Designing a minibinder for an archaeal NusA-like factor

The surface this binder covers is a stretch of helices and loops where exposed phenylalanines and leucines lie among lysines and asparagines. It belongs to our target, the archaeal NusA-like transcription termination signal-binding factor. All structures and binding effects here come from computation, and none has been measured.

The target sequence: MMEKQKTVYDLELIKIINLFENITKARVKDAFYMKEVLTFIVFEGDMFKALGKNLVNLHRIEELLKKKVKIVEFNNDLVKFTANLIFPYKVKSITVEDKIVTIIDDDTKTKGLIIGAKAQNLRQYESVVKKYFDIEEIKVV

The starting design, a helical minibinder of 65 residues: NPEEDEYWGSFTLSMAEALAKWVKERGLNAEQMMEMVRDHRKYAPPKFRAQYDAFAKRVEELLNQ

Computed backbone of the complex, before any changes:
């Protein structure tokens, strides 16, 4: 019985999304955990609404949830969305060709953090991007 | 619209200080944050553009310190 907890997680995330939207008035497109970091994707234009005046919304949400959260602004531009998703990591460039997103950087440590252990982070970035864009793969070179 | 006015009026010098502090404390990418700040100007109603530009300039000054 390894699947029972799916329903519990979905309900908890729905409650957390509702809390976020009620406090911020920002529109949440998606929410998920990445490496135990609760991540919210908000619609384009809603980033600073989510942060709130003097970041009051961000501070209140983190206080109520007792954890740091990551806020990602959605963008209809695949390259910009990928850059937002991998924030705060700065990379040399992001290119797209034949449904393959290529993240390009010279710093081995930064690339390792984006990929994560056993490519866990990279596969999750890929899974999130695939929800919204017709891509086959994200590569890091 | 009072809700829109409240939102755009919140881009103050105090907001710039809070945003820059958050970026520095969390080790966030200052250059990418500035890009987001500059891009958001495109939504600003005309009567708030001067205030928004002052806010954006202040964020940039603080992040370059």

Substitutions are always in the binder. Each variant is made from the running best, initially the starting design, and compared with it.

1. Q: What is your verdict on L28Q with H40Q: a help, a hindrance, or neither? A: A large hindrance to predicted binding. The binder's loop residue Leu28 rests against target Phe87, and its His40, in helix 3, against target Gly45 and Phe48. The variant finds no reliable placement. Flexible, polar glutamine may cover these aromatic rings poorly, though either substitution could be responsible.

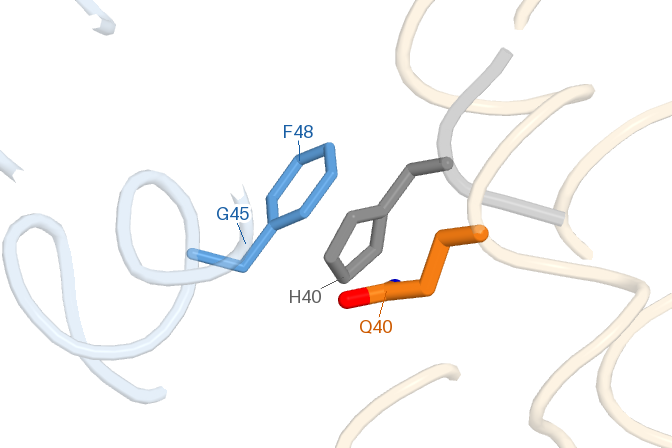
H40Q near target Gly45 and Phe48, with the old side chain gray, the new one orange and target residues blue. These views use one predicted model apiece and draw its polar contacts as dashes; the text goes by what most predictions agree on, which may be fewer bonds.

2. Q: Is the W22E and E31Q variant a gain or a loss for binding? A: Seemingly a heavy loss, as modelled. Binder Trp22, in helix 2, covers target Leu51, Leu55 and Leu58, while binder Glu31, in helix 3, forms a salt bridge with target Lys90. Offering a charge to the leucines while neutralizing the lysine's partner plausibly explains why no convincing complex emerges.

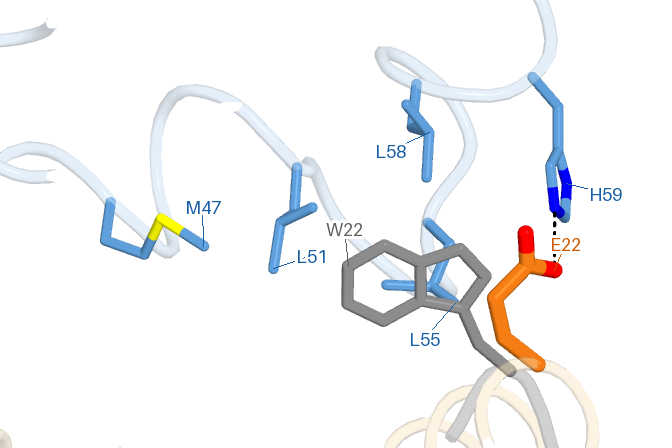
W22E beside target Leu51, Leu55 and Leu58.

3. Q: Does V37F with Y43Q strengthen or weaken the complex? A: It weakens the predicted complex greatly. In binder helix 3, Val37 touches target Phe48 and Tyr43 lies against target Gly45. Phenylalanine may crowd the valine's space, or glutamine may be a poor replacement for a flat ring, but the variant's position is too uncertain to tell.

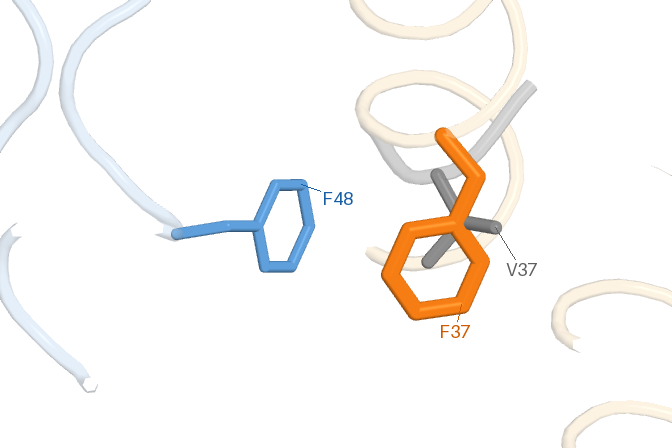
V37F beside target Phe48, with the variant laid onto the earlier design's pose.

4. Q: Indicate whether R26K with M36L raises, lowers, or preserves binding. A: It roughly preserves predicted binding. Binder Arg26, in helix 2, pairs with target Glu62 but also lies against the like-charged target Lys68. Lysine keeps no lasting contact, so an attraction and a repulsion may disappear together. In helix 3, binder residue 36 trades target Met47 for Phe48, another hydrophobic partner. The starting design stays the running best.

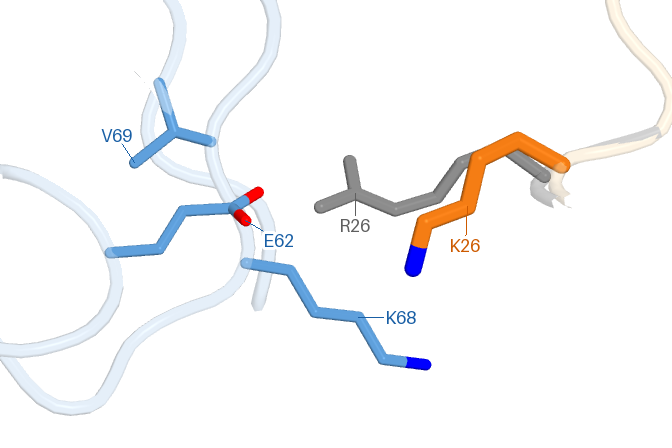
R26K near target Glu62, Lys68 and Val69.

5. Q: State whether F11M with L28F is favourable or unfavourable for binding. A: Strongly unfavourable in the prediction. The binder's loop residues Phe11 and Leu28 meet target Phe48 and Phe87, respectively. Both replacements are hydrophobic, yet the variant cannot be placed with confidence, which suggests that shape matters at one or both positions.

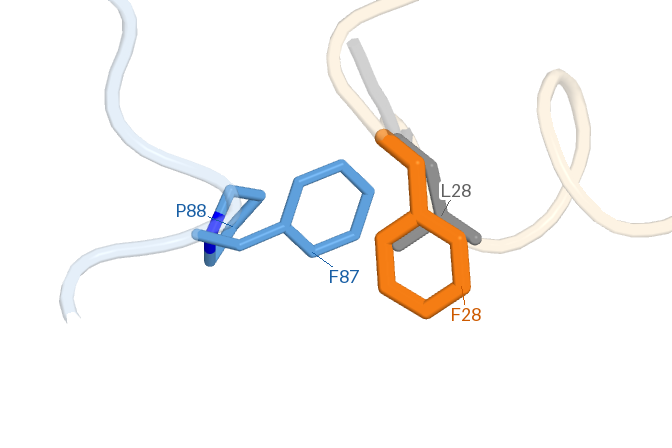
L28F beside target Phe87 and Pro88.

6. Q: Your verdict on N29D with Y43R: a help, a hindrance, or neither? A: A large help to predicted binding. Binder Asn29 simply lies against target Lys90, whereas aspartate at this loop position forms a salt bridge with it. Binder Arg43 keeps the tyrosine's contact with target Gly45 and also reaches target Glu44. Each new charge meets an opposite one, a likely reason for the shared gain. Elsewhere, binder Asp39 pairs with target Lys80 and binder Tyr7 hydrogen-bonds to the backbone of target Lys49, although binder Lys42 loses its bridge to target Glu44. This variant becomes the running best.

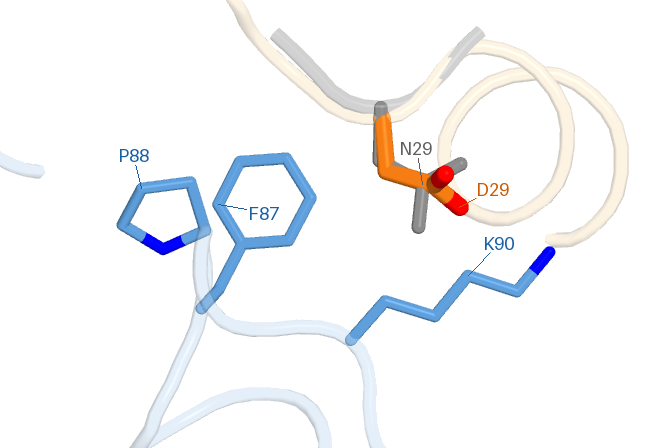
N29D near target Phe87, Pro88 and Lys90.

7. Q: Would you call M15Y with Q32H a gain or a loss for binding? A: A loss, the prediction says. In helix 2, binder Tyr15 adds a hydrogen bond to the backbone of target Gly52 but gives up methionine's contact with target Leu55. In helix 3, binder His32 keeps glutamine's hydrogen bond to target Asn84 and nestles against target Ala83, Asn84 and Phe87. However, binder Tyr7 and Ser14 lose their hydrogen bonds and binder Leu19 leaves target Phe48, costs that may outweigh the additions.

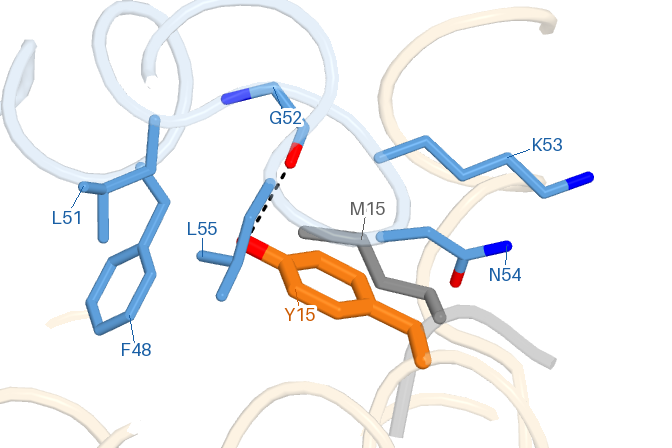
M15Y near target Gly52, Lys53, Asn54 and Leu55.

8. Q: Does M15Y with L28M strengthen or weaken the complex? A: It weakens the modelled complex sharply. Binder Tyr15 again bonds to the backbone of target Gly52, and binder Met28 touches target Phe87 as leucine does. The trouble may lie farther away: binder Asp29 and Asp39 lose their salt bridges to target Lys90 and Lys80, and binder Leu19 slips off target Phe48.

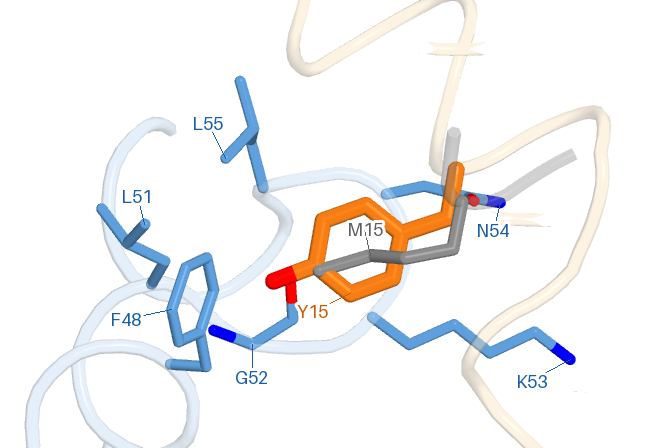
M15Y with target Phe48 and the stretch from Leu51 to Leu55.

9. Q: Indicate whether T12D with L28M raises, lowers, or preserves binding. A: It raises predicted binding. Neither threonine nor aspartate at binder loop position 12 holds a steady contact, Met28 retains leucine's contact with target Phe87, and binder Met15 stops packing against target Asn54. These contacts do not explain the gain, though added negative charge may suit a lysine-rich surface. Both substitutions enter the running best.

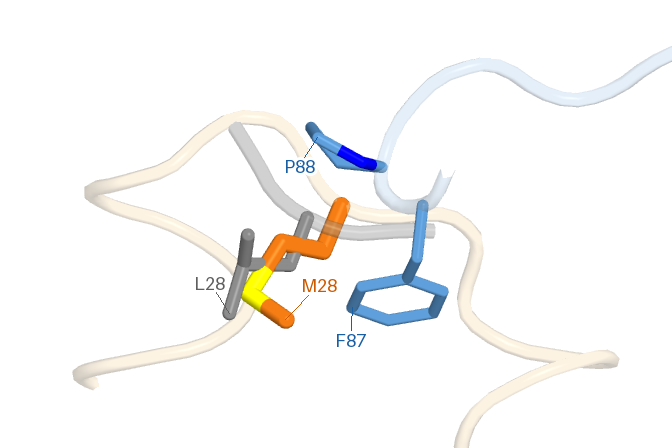
L28M beside target Phe87 and Pro88.

10. Q: State whether D29W with D39Y is favourable or unfavourable for binding. A: Very unfavourable, as computed. Binder Trp29 spreads over target Ala83, Ile86, Phe87, Tyr89, Lys90 and Val91, and binder Tyr39, in helix 3, hydrogen-bonds to target Glu44. But the aspartates' salt bridges to target Lys90 and Lys80 are gone, as is that between binder Arg26 and target Glu62. Broader contact apparently fails to repay the lost charge pairing.

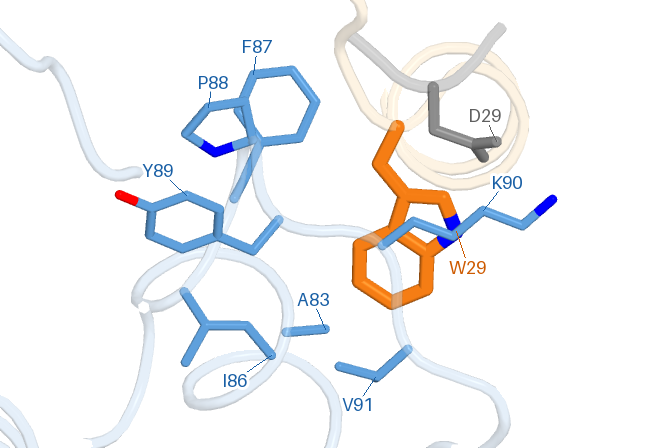
D29W among target Ala83, Ile86, Phe87, Tyr89, Lys90 and Val91.

11. Q: How do you judge S10M with M15A: a help, a hindrance, or neither? A: A serious hindrance to expected binding. In helix 1, binder Met10 adds target Gly52 to serine's contact with target Lys53. Binder Ala15, though, only grazes target Asn54, where methionine makes a backbone hydrogen bond and also reaches target Lys53 and Leu55. Uncovering this target loop is the likelier cost.

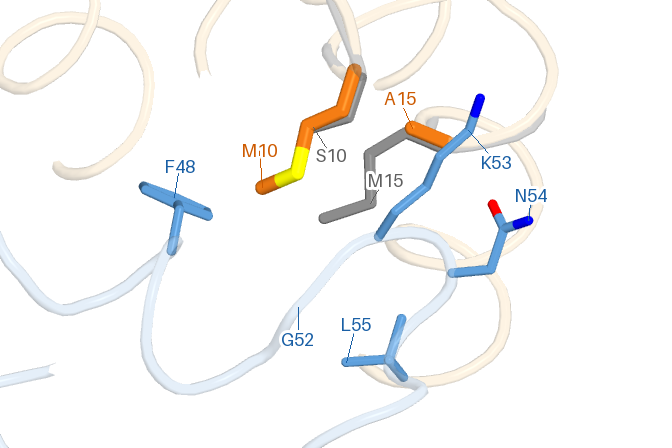
M15A and S10M near target Gly52, Lys53, Asn54 and Leu55.

12. Q: Is L19T with M28Q a gain or a loss for binding, in your view? A: Seemingly a large loss, by prediction. Binder Leu19, in helix 2, and Met28 cover target Phe48 and Phe87, respectively. With both made polar, the binder settles elsewhere, its Thr19 against target Ile14 and its Gln28 against target Val8 and Tyr9. Hydrophobic contact probably helps hold it at the original site.

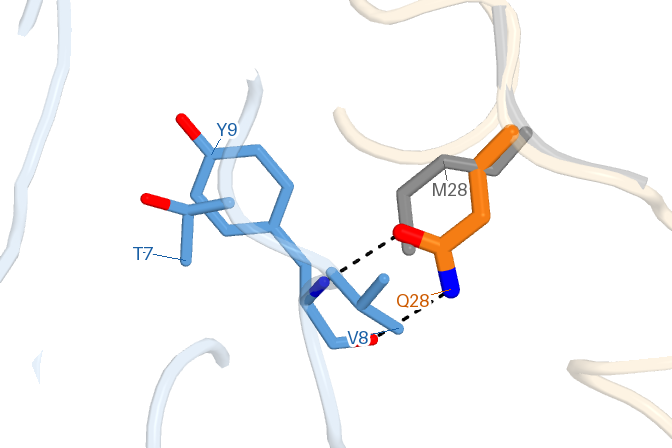
M28Q near target Thr7, Val8 and Tyr9, with the earlier binder laid onto the variant's pose.

13. Q: Does S10N with H40T strengthen or weaken the complex? A: It weakens the computed complex. Binder residue 10 still touches target Lys53, binder residue 40 still touches target Phe48, and binder Arg43 even gains a hydrogen bond to the backbone of target Gly45. The contacts leave the loss unexplained, although threonine may cover an aromatic ring less well than histidine does.

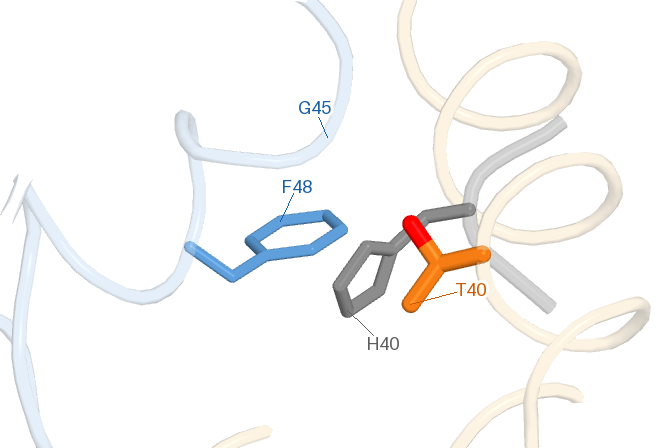
H40T beside target Gly45 and Phe48.

14. Q: Indicate whether S14I with M15V raises, lowers, or preserves binding. A: It lowers predicted binding steeply. In binder helix 2, isoleucine lacks the hydroxyl that Ser14 can offer target Asn54, and valine lacks the reach of Met15 toward target Lys53 and Leu55. Adjacent beta-branched residues may also strain the helix. No dependable arrangement emerges to separate these possibilities.

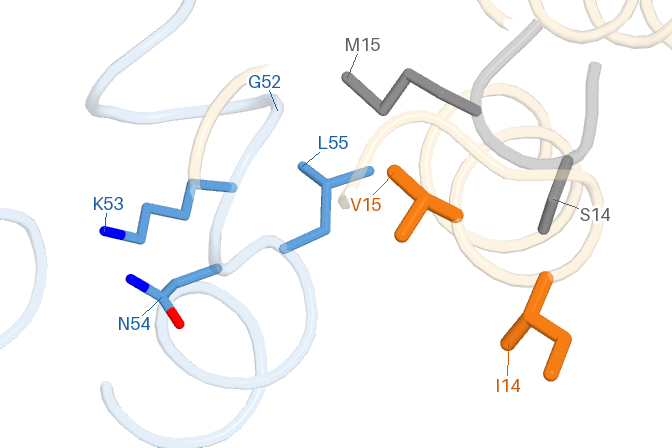
M15V and S14I near target Gly52, Lys53, Asn54 and Leu55.

15. Q: State whether M15Y with Q32H, made on the present running best, is favourable or unfavourable. A: Favourable for predicted binding. Binder Tyr15 again trades target Leu55 for a hydrogen bond to the backbone of target Gly52. Where glutamine bonds to the backbone of target Ala83 and touches Phe87, binder His32 lies against both and bonds to target Asn84. Binder Asp12 now pairs with target Lys53, and binder Tyr7 and Asp29 reach target Phe48 and Phe87, respectively, although binder Ser14, Leu19 and Arg26 lose contacts. The same pair loses in variant 7, so its value appears to depend on T12D, L28M or both. This variant becomes the running best.

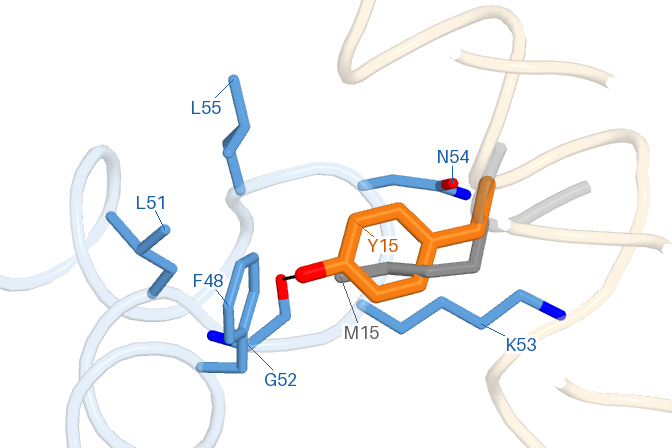
M15Y beside target Phe48, Gly52, Lys53 and Asn54.

16. Q: Your verdict on D29S with R43I: a help, a hindrance, or neither? A: A major hindrance to modelled binding. Binder Ser29 keeps aspartate's backbone hydrogen bond with target Pro88, but leaves target Phe87 and offers target Lys90 no charge. Binder Ile43 loses arginine's salt bridge to target Glu44 and hardly reaches target Gly45. Poorer charge matching at both places is a reasonable explanation.

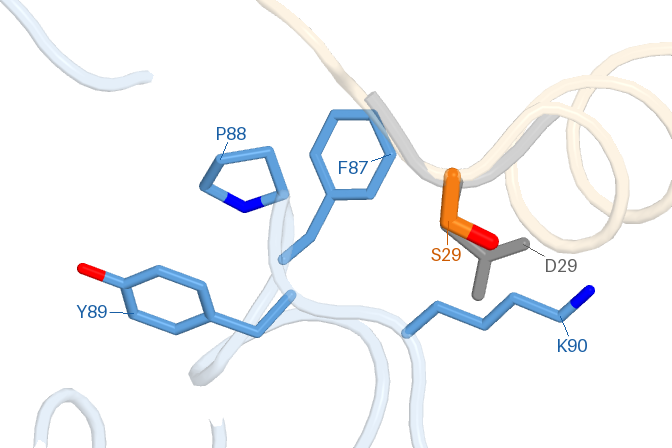
D29S near target Phe87, Pro88, Tyr89 and Lys90.

17. Q: Would you call D29S with H32Q a gain or a loss for binding? A: A large predicted loss. Binder Ser29 now touches only target Lys90, without the backbone bond to target Pro88. Binder Gln32 exchanges histidine's bond to target Asn84 for one to the backbone of target Ala83. Binder Met33 and Tyr7 also leave target Phe87 and Phe48, respectively, suggesting a looser fit overall.

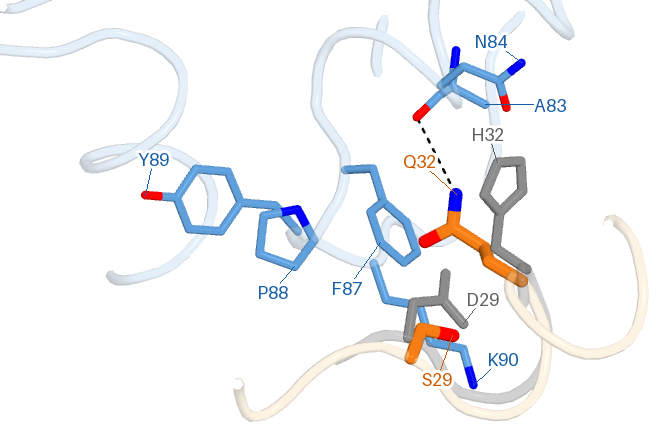
H32Q and D29S near target Ala83, Asn84, Phe87 and Lys90.

18. Q: Does L19M with D29N strengthen or weaken the complex? A: It weakens the predicted complex greatly. Binder Met19 rests on target Phe48, which leucine now only brushes, and binder Asn29 keeps aspartate's contacts with target Phe87, Pro88 and Lys90. Contacts alone do not account for the drop. The missing charge beside the lysine may, but methionine could share the blame.

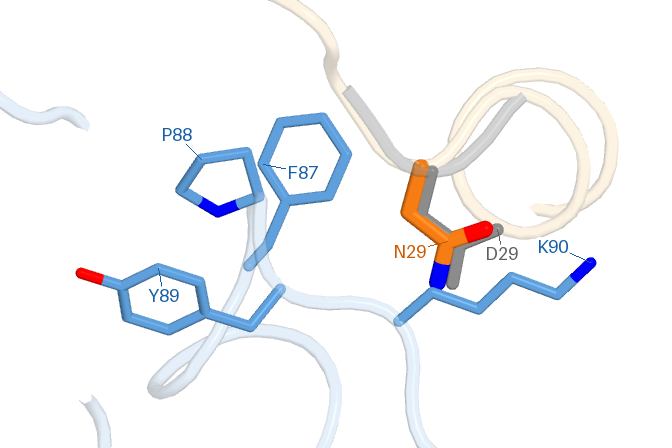
D29N beside target Phe87, Pro88, Tyr89 and Lys90.

19. Q: Indicate whether M28H with D29E raises, lowers, or preserves binding. A: It lowers expected binding severely. Binder Met28 lies against target Phe87 and Pro88, and binder Asp29 against target Phe87 and Lys90, but the variant has no trustworthy placement. Keeping the negative charge is evidently insufficient: glutamate may be too long for this loop, or histidine too polar and rigid.

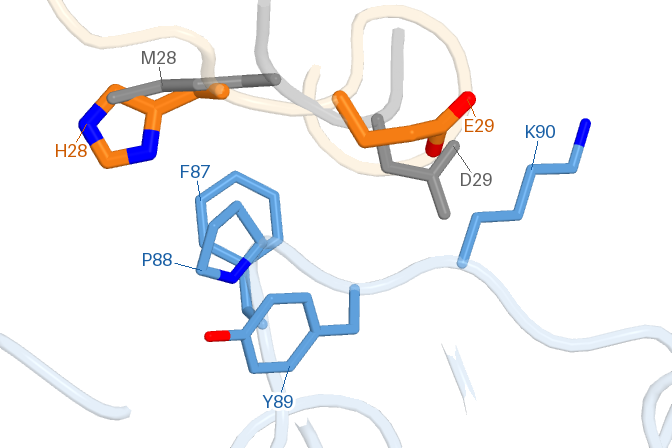
D29E and M28H near target Phe87, Pro88, Tyr89 and Lys90.

The overall best is variant 15, which carries T12D, M15Y, L28M, N29D, Q32H and Y43R. Its interface is confidently modelled, and it is predicted to bind far better than the starting design.

Its sequence: NPEEDEYWGSFDLSYAEALAKWVKERGMDAEHMMEMVRDHRKRAPPKFRAQYDAFAKRVEELLNQ

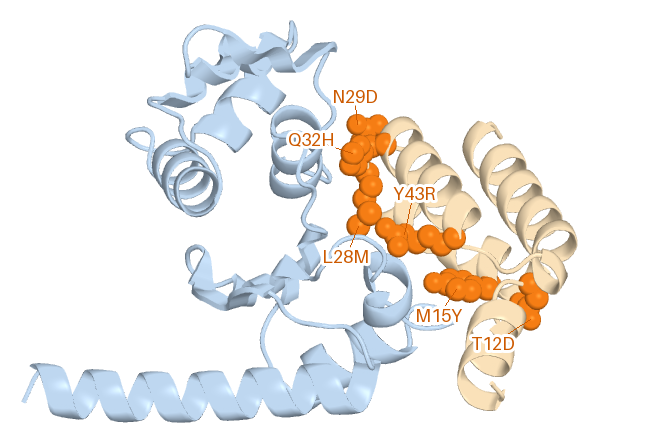
The whole final complex, with the target pale blue, the binder pale orange and side chains that differ from the start as orange spheres.

What, then, does this target want? Since the substitutions come in pairs, preferences at single positions are inferences. The predictions favour well-fitted cover for the target's hydrophobic residues. Binder Tyr7, Phe11, Met33, Met36, Val37 and His40 surround target Phe48, binder Trp22 spans target Leu51, Leu55 and Leu58, and methionine or leucine at binder position 28 meets target Phe87.

Around that centre, they favour complementary charges: acidic binder residues at 12, 29, 31 and 39 facing target Lys53, Lys90 and Lys80, and arginine at 43 facing target Glu44. Aspartate at 29 has the most consistent support, since every variant that replaces it fares far worse. Tyrosine at 15 and histidine at 32 supply packing and hydrogen bonds to target Gly52 and Asn84, but the pair helps only once binder Asp12 and Met28 are present.

The predictions disfavour variants that put polar side chains in place of the hydrophobic contacts at binder positions 19, 22 and 28, shorten residue 15, or trade salt bridges for bulky rings. They also favour judging a substitution in context, because a pair that loses in one design can gain in another.